# Mutations in a minibinder against a bacterial CheW-like domain-containing protein

Target, a bacterial CheW-like domain-containing protein: MLQFLCFYVDDEEYALELSVIAEIIKLRDITDVPHIPDFMAGIISLRGEIIYIMNLQKRLSLKKRDITPENRIIIALAETKIGLVKMGLMADRIVGVVRVNSKNIEPTTNIQGGTCSRFIKGVIHYKGRLIIMLNLPVLLETEEAAV

Starting minibinder: SKEKLKENLEKAYKEAKENGVKGADEIYKKLEEAIEKGPEALDKAFEAFSKNANKMSKDFKAVWILMRIAILEQ

A model of the two together, with the target as the first chain:
């Protein structure tokens, strides 16, 4: 059985493997940082640690939604070209955790997503829901990390 | 409110137990106690679990995440 954190960005449900999740927090004030990619929202300080925050709406080329009290930051541990990094992902709403058999995962799917198909590594079929499985290493590739 | 937080926590706990996820009793007890002590104690409980995320079993982490989600839904 495989376990995923499920969440919304805009009107679509996405998933990340639970193994990459470190923490989930409420949205908080984000400090702007000059000269970073547009899809990076800035930084926060979490218990003295500086964490970059990615705007998933922008990263996935989705329509911008207004901030609500349901917004959450998903803190993920990600491998980048410069090593292991904590990064925050802004989600519109957290749904929950699902447990699925690998048979219910359709890898390299024929999803007709706009400009974000390289960020998708499969589709989870769960109780009549289609949940888009994100390719975290690809999602986190930024020119900022390469500098 | 404390009552709403406990209700959400108990729902998450029952779901974890029904799915046979190990570690649910320990996490539930610690979080229930933290709710009684107040918001600061609750934040510290989650911080302690976050610091040990790499040491958690997959099932323990799943229960911890599920309960965190339930607490945040208030």
């Amino acid at each position: 059985m495989l376990q995923f954190l499920c969440f919304y960005v805009d009107d679509e449900e996405y998933a990340l493997e639970l193994s990459v999740i470190a923490e989930i927090i409420k949205l908080r004030d984000i400090t702007d940082v000059p000269h970073i990619p547009d899809f990076m929202a800035g930084i926060i300080s979490l218990r003295g640690e500086i964490i970059y925050i990615m705007n998933l709406q922008k990263r996935l080329s989705l329509k911008k939604r207004d901030i609500t009290p349901e917004n959450r930051i998903i803190i993920a541990l990600a491998e980048t070209k410069i090593g292991l990094v904590k990064m925050g992902l802004m989600a519109d709403r957290i749904v929950g955790v699902v447990r699925v058999n690998s048979k219910n995962i359709e890898p390299t799917t024929n999803i007709q997503g706009g400009t974000c198909s390289r960020f998708i590594k499969g589709v989870i079929h769960y109780k009549g829901r289609l949940i888009i499985m994100l390719n975290l290493p690809v999602l986190l590739e930024t020119e900022e990390a390469a500098v | 409110s404390k009552e709403k937080l406990k209700e959400n926590l108990e729902k998450a706990y029952k779901e974890a137990k029904e799915n046979g996820v190990k570690g649910a009793d320990e996490i539930y007890k610690k979080l229930e106690e933290a709710i009684e002590k107040g918001p600061e104690a609750l934040d510290k409980a989650f911080e302690a679990f976050s610091k040990n995320a790499n040491k958690m079993s997959k099932d323990f982490k799943a229960v911890w995440i599920l309960m965190r989600i339930a607490i945040l839904e208030q």

All structures and binding outcomes described here are computed predictions, and none comes from an experiment.

## Lys61 to Gln

The first mutant replaces Lys61, in helix 4 of the binder, with uncharged Gln. The starting design has no reliable placement on the target, so no contacts can be assigned to its residues. Predicted binding is essentially unchanged, and Lys61 stays. The mutant's placement is also uncertain.

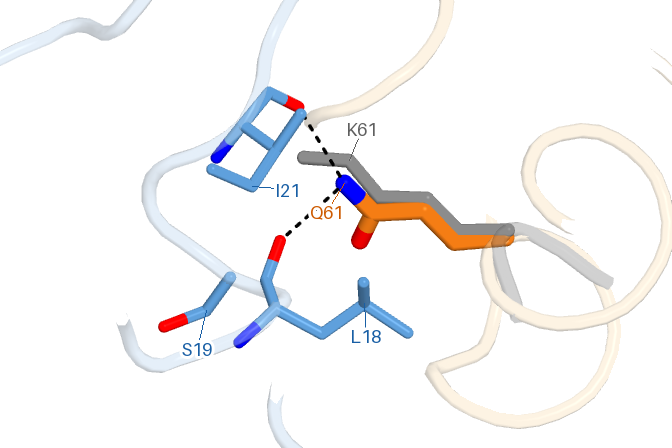
Lys61 to Gln, with the old side chain in gray, the new one in orange and target residues Leu18, Ser19 and Ile21 in blue. Each close-up shows one of several predicted models, with close polar atoms joined by dashes; the discussion ignores those that don't recur across predictions.

## Glu47 to Asp

In binder helix 3, Glu47 to Asp keeps the negative charge on a shorter side chain. The result is neither a predicted gain nor a loss, and the starting design stands. The complex remains unsettled, so the effect of the shorter reach cannot be traced.

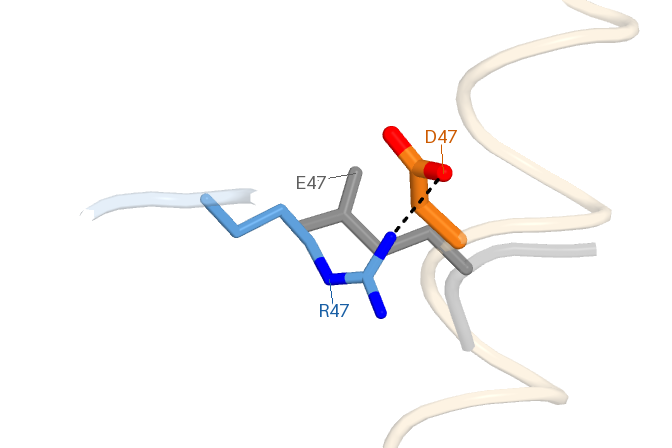
Glu47 to Asp, shown with target Arg47.

## Ile65 to Gln

Ile65 to Gln puts a polar amide in place of a hydrophobic side chain in binder helix 4. It gives a predicted loss against the starting design and is dropped. There is no dependable model of its contacts, but the position may need a nonpolar side chain.

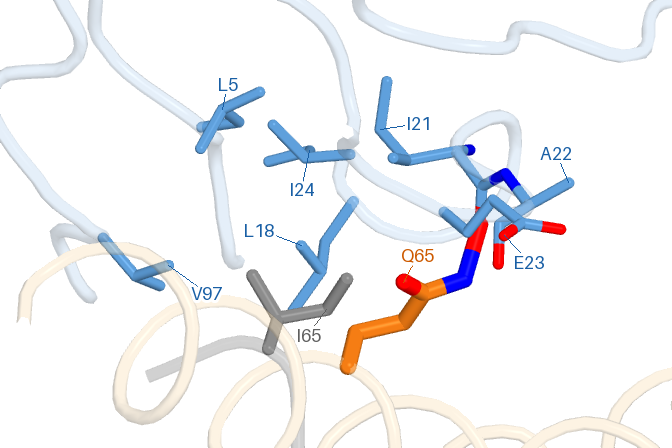
Ile65 to Gln, with target residues including Leu18, Ile21 and Val97.

## Ile69 to Arg

One turn further along helix 4, the binder's Ile69 becomes a long, positively charged Arg. A predicted loss follows, so Ile69 is retained. This mutant has no settled placement either. One plausible reading is that the charge disrupts a hydrophobic face of the helix.

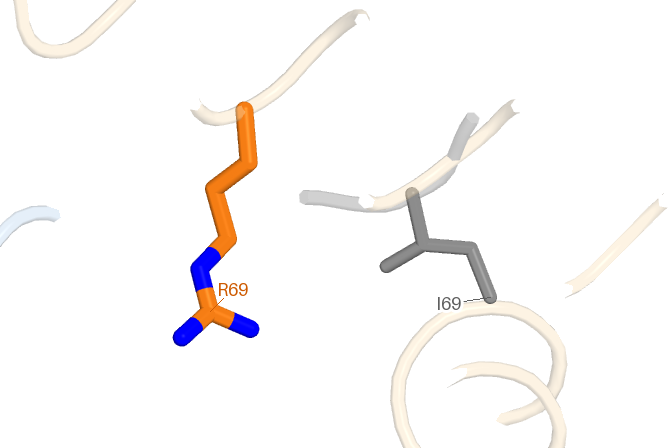
Ile69 to Arg, with the old binder overlaid on the new pose and no target residue near enough to draw.

## Glu47 to Val

Glu47 to Val removes a charge from binder helix 3 and introduces a β-branched side chain. Relative to the starting design this is a predicted loss, and Glu47 stays. No trustworthy contacts are available to explain it. Since Asp is tolerated and Val is not, the position may prefer an acidic, or at least polar, residue.

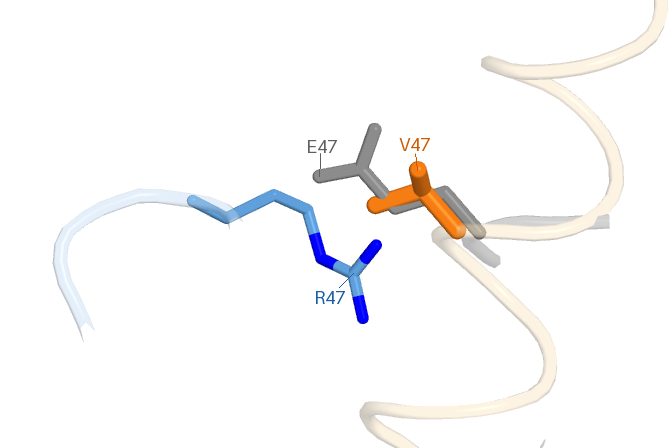
Glu47 to Val, shown with target Arg47.

## Ser50 to Lys

Also in binder helix 3, Ser50 to Lys exchanges a small hydroxyl-bearing residue for a long cationic one. The mutation brings a predicted loss and is set aside. Either size or charge could be responsible, and the uncertain placement leaves the question open.

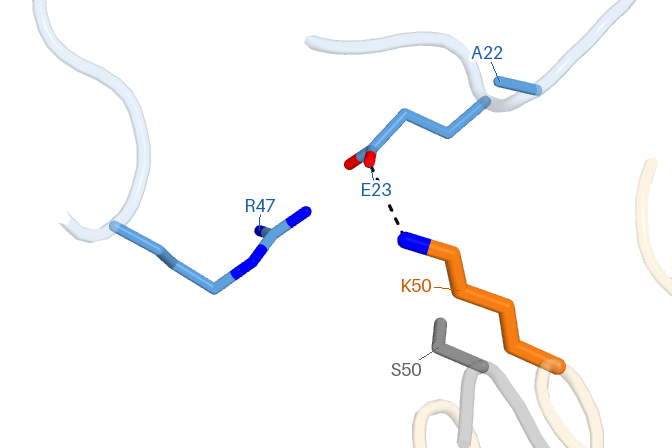
Ser50 to Lys, with the old binder overlaid on the new pose beside target Ala22, Glu23 and Arg47.

## Asn19 to Met

Asn19, in binder helix 1, has no assignable partner in the starting design and is changed to flexible, nonpolar Met. The predicted gain is large, and this mutant becomes the best design so far.

The binder now takes a defined position on the target, with the backbone of Met19 hydrogen bonding to target Arg99. Asn has the same backbone, so that bond alone does not explain the gain. Met favors helices more than Asn does and offers more nonpolar surface, so it may steady this part of helix 1 and help it settle against the target strand.

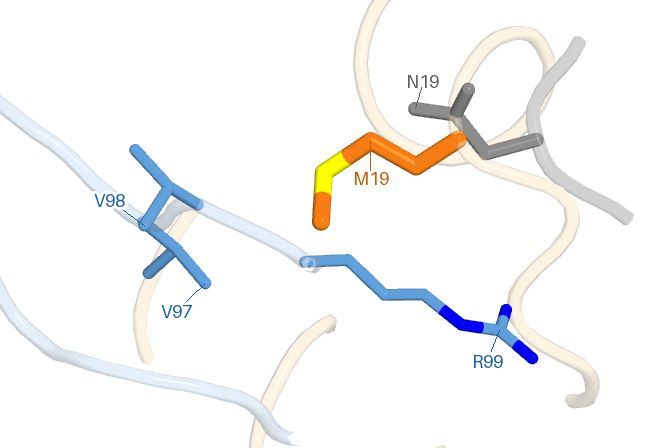
Asn19 to Met, shown with target Val97, Val98 and Arg99.

## Asn54 to Arg

With Met19 in place, Asn54 in binder helix 3 makes no consistent contact with the target. Changing it to Arg leaves predicted binding about level, and the mutation is not carried forward. Arg54 finds no lasting partner despite its length, which probably explains the indifference.

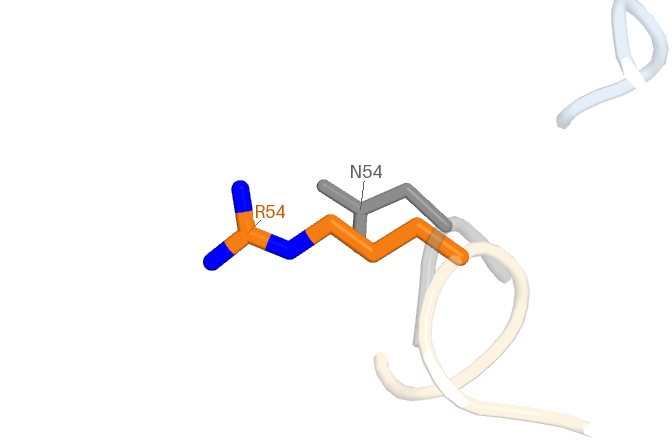
Asn54 to Arg, with no target residue close enough to show.

## Leu66 to Ile

Leu66, in binder helix 4, rests against target Val97. Replacing it with its isomer Ile yields a predicted gain, so the best design so far now carries Met19 and Ile66.

Ile66 touches the same valine, so no new partner accounts for the improvement. Moving the branch point closer to the backbone may give a snugger fit against this hydrophobic spot on the target strand.

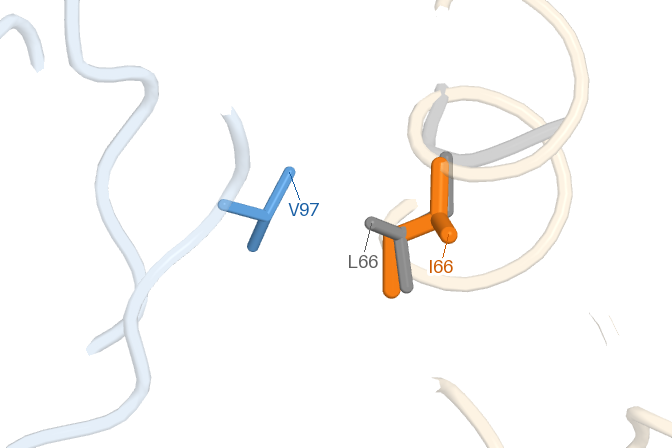
Leu66 to Ile, shown with target Val97.

## Lys61 to Arg

In the best design so far, binder Lys61 donates hydrogen bonds to the backbone of target Leu18 and Ile21, where a short helix runs into a loop. Lys61 to Arg preserves the positive charge. The outcome is a predicted loss, and Lys is kept.

Arg61 instead bonds to the backbone of target Ser19 and lies against that residue, while binder Trp64 picks up a contact with target Ala22. The compact ammonium group of Lys probably fits among the carbonyls at the end of this helix better than the broad, flat guanidinium does.

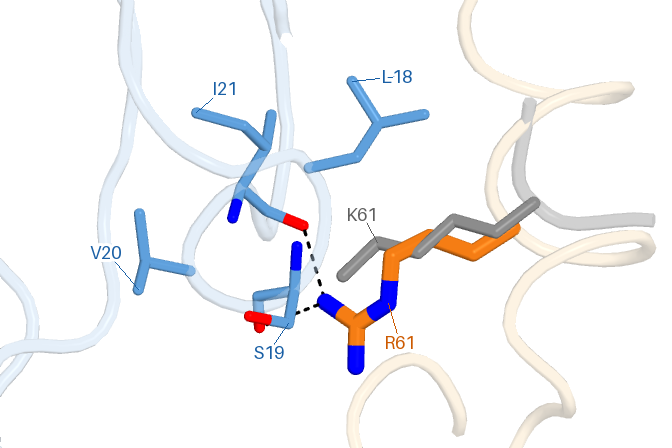
Lys61 to Arg, shown with target Leu18, Ser19, Val20 and Ile21.

## Ala62 to Glu

Ala62, in binder helix 4, only grazes target Gln3 and Leu18. Mutating it to the larger, acidic Glu causes a large predicted loss, and the mutant is discarded.

Glu62 hydrogen bonds to target Gln3, forms a salt bridge with Arg99, and presses against both of these as well as Leu18 and Val97. Binder Asp59 also pairs with target Arg99, but binder Met19 loses a contact it had with target Val97. The added interactions may not repay the cost of crowding a carboxylate next to hydrophobic residues and disturbing the nearby packing.

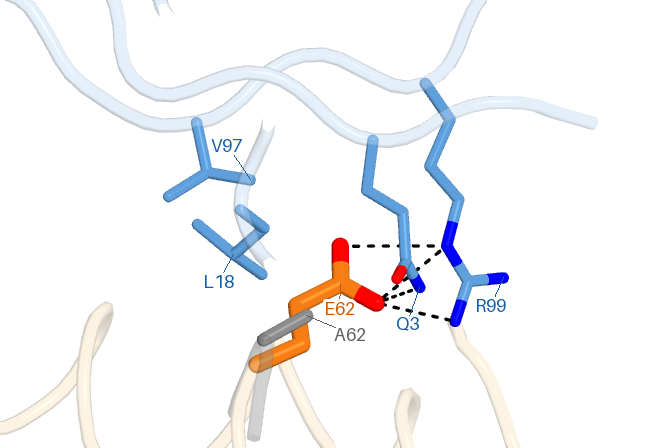
Ala62 to Glu, shown with target Gln3, Leu18, Val97 and Arg99.

## Ala62 to Ser

Ala62 to Ser adds just a hydroxyl to the binder methyl group that brushes target Gln3 and Leu18. This gives a predicted loss, though a smaller one than with Glu, and Ala62 remains.

Ser62 makes a hydrogen bond to target Gln3. Both polar replacements gain such a bond and still fare worse, which suggests that a polar group here gives up more in lost hydration than it recovers. The strong helix preference of Ala may also matter.

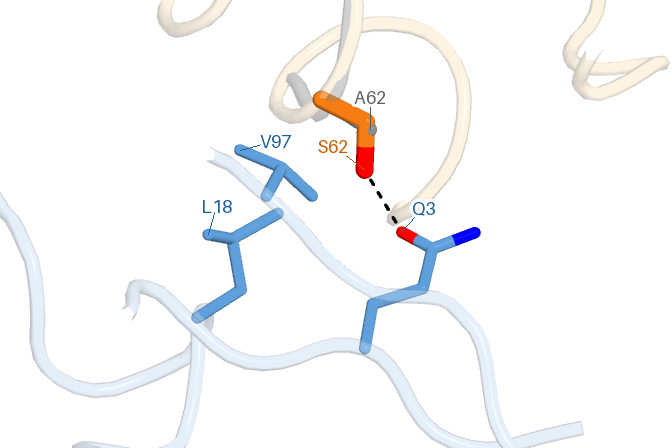
Ala62 to Ser, shown with target Gln3, Leu18 and Val97.

## Leu72 to Val

Near the end of binder helix 4, Leu72 lies against target Ile24, Ile25, Lys26 and Arg72, and its backbone hydrogen bonds to that arginine. Shortening it to Val produces a large predicted loss, so Leu72 is kept.

The binder can no longer be placed reliably on the target. Leu72 therefore looks like an anchor: Val is likely too short to span the same surface, and its β-branch is less suited to a helix.

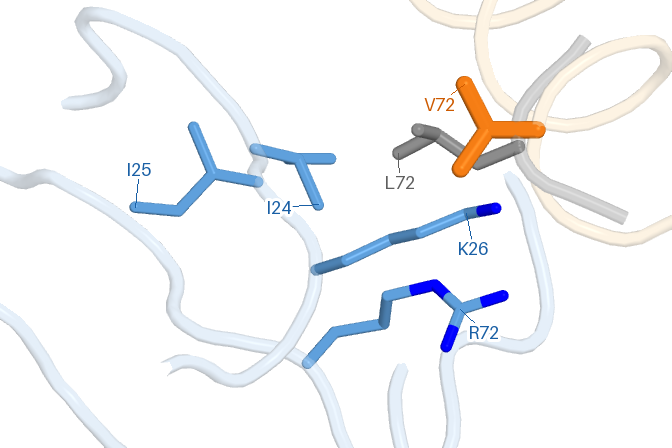
Leu72 to Val, shown with target Ile24, Ile25, Lys26 and Arg72.

## Arg68 to Asn

Arg68, in binder helix 4, hydrogen bonds to the backbone of target Ile24, which lies in a strand. With the shorter, neutral Asn there is a predicted gain, and Asn68 joins Met19 and Ile66 in the best design so far.

Asn68 keeps the backbone bond and also sits against Ile24. Elsewhere, binder Asp43 meets target Arg47 and takes over the salt bridge from binder Glu47, and binder Ala53 reaches target Ala22. Binder Asp59 loses a hydrogen bond to target Gln3, and binder Leu72 no longer touches target Lys26. A short amide is well suited to pairing with exposed strand backbone and may let the helices sit closer, although the gain cannot be assigned to any one of these shifts.

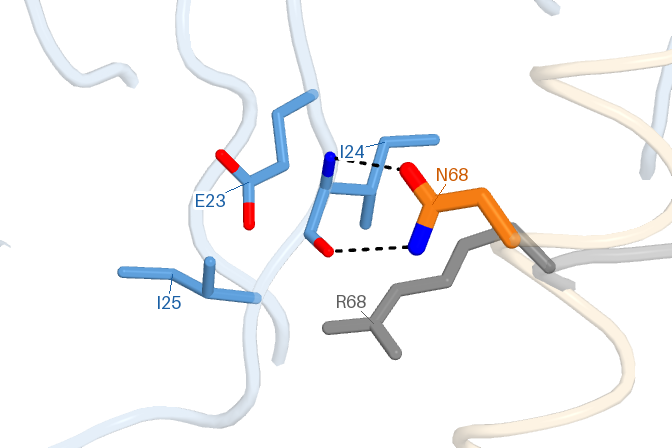
Arg68 to Asn, shown with target Glu23, Ile24 and Ile25.

## Ile65 to Val

Binder Ile65 now sits on a hydrophobic patch formed by target Leu18, Ile21 and Val97. Trimming it to Val makes no appreciable difference to predicted binding, and Ile65 stays.

Val65 reaches the same residues. Taken with the loss for Gln in the starting design, this suggests that nonpolar character matters more here than exact size.

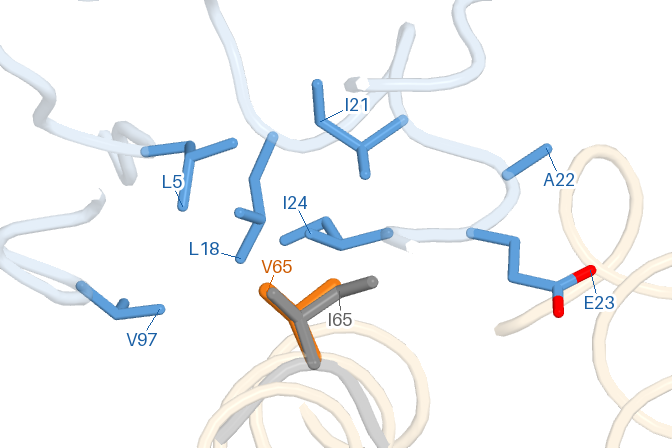
Ile65 to Val, with target residues including Leu18, Ile21 and Val97.

## Lys61 to Tyr

In the design carrying Asn68, binder Lys61 hydrogen bonds to the backbone of target Leu18, Ser19 and Ile21 and leans on Leu18. Substituting aromatic Tyr leads to a large predicted loss, and the mutation is not kept.

Tyr61 still bonds to the backbone of Leu18 and Ile21 and touches Leu18 and Ser19, but the bond to Ser19 is gone. A neutral hydroxyl on a rigid ring is probably a poor substitute for an ammonium group among these carbonyls. Arg also loses, so shape seems to count as well as charge. Gln makes no difference only in the starting design, where there may be no settled interaction to disrupt.

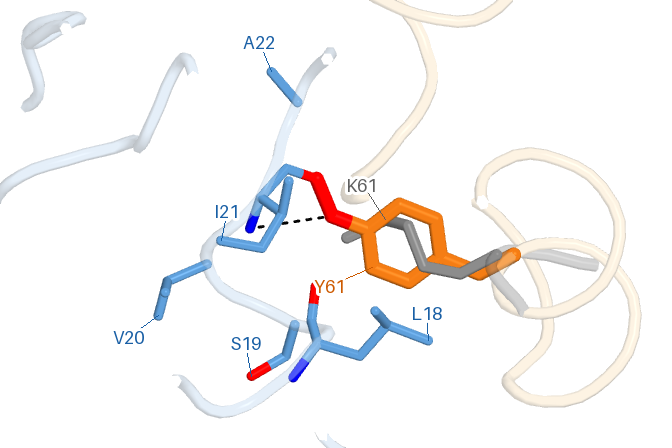
Lys61 to Tyr, shown with target Leu18 through Ala22.

## Asn19 to Met, Leu66 to Ile and Arg68 to Asn together

The best design overall carries these three mutations. It shows a large predicted gain over the start and has a confidently modelled interface.

Final minibinder: SKEKLKENLEKAYKEAKEMGVKGADEIYKKLEEAIEKGPEALDKAFEAFSKNANKMSKDFKAVWIIMNIAILEQ

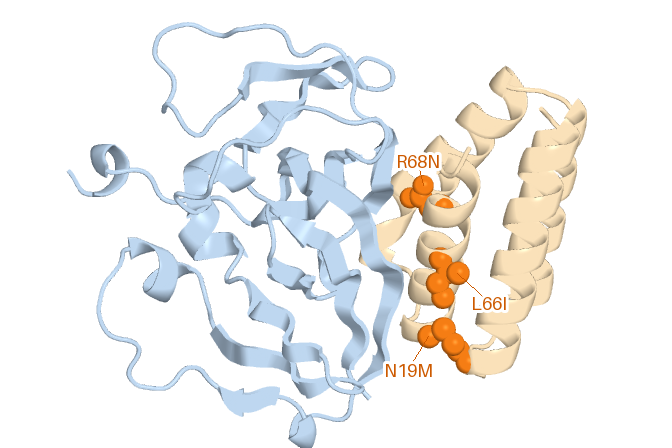
The final complex, with the target in pale blue, the binder in pale orange and the side chains that differ from the start as orange spheres.

## What this target wants from a binder

The predictions favor a hydrophobic face on binder helix 4. Ile65 covers target Leu18, Ile21 and Val97, and Val serves about equally well. Ile66 suits target Val97 better than Leu does, Ile69 meets target Ile24 and Ile94, and Leu72 spans target Ile24, Ile25 and Arg72. Outside this helix, Met is strongly preferred to Asn at binder position 19, where it joins binder Val21 against target Arg99.

Around that face, the models favor side chains that hydrogen bond to the target's backbone: Lys61 to Leu18, Ser19 and Ile21, and Asn68 to Ile24. Binder Lys58 and Trp64 make similar bonds to target Met1 and Ala22, though neither is tested by mutation. From helix 3, the small Ser50 bonds to target Glu23, and acidic Asp43 pairs with target Arg47.

The predictions disfavor polar or charged replacements at binder positions 62, 65 and 69, Arg or Tyr at 61, Lys at 50, and Val at 47 or 72. Position 62 does best as a small, nonpolar Ala, even though the alternatives tried make more contact with the target.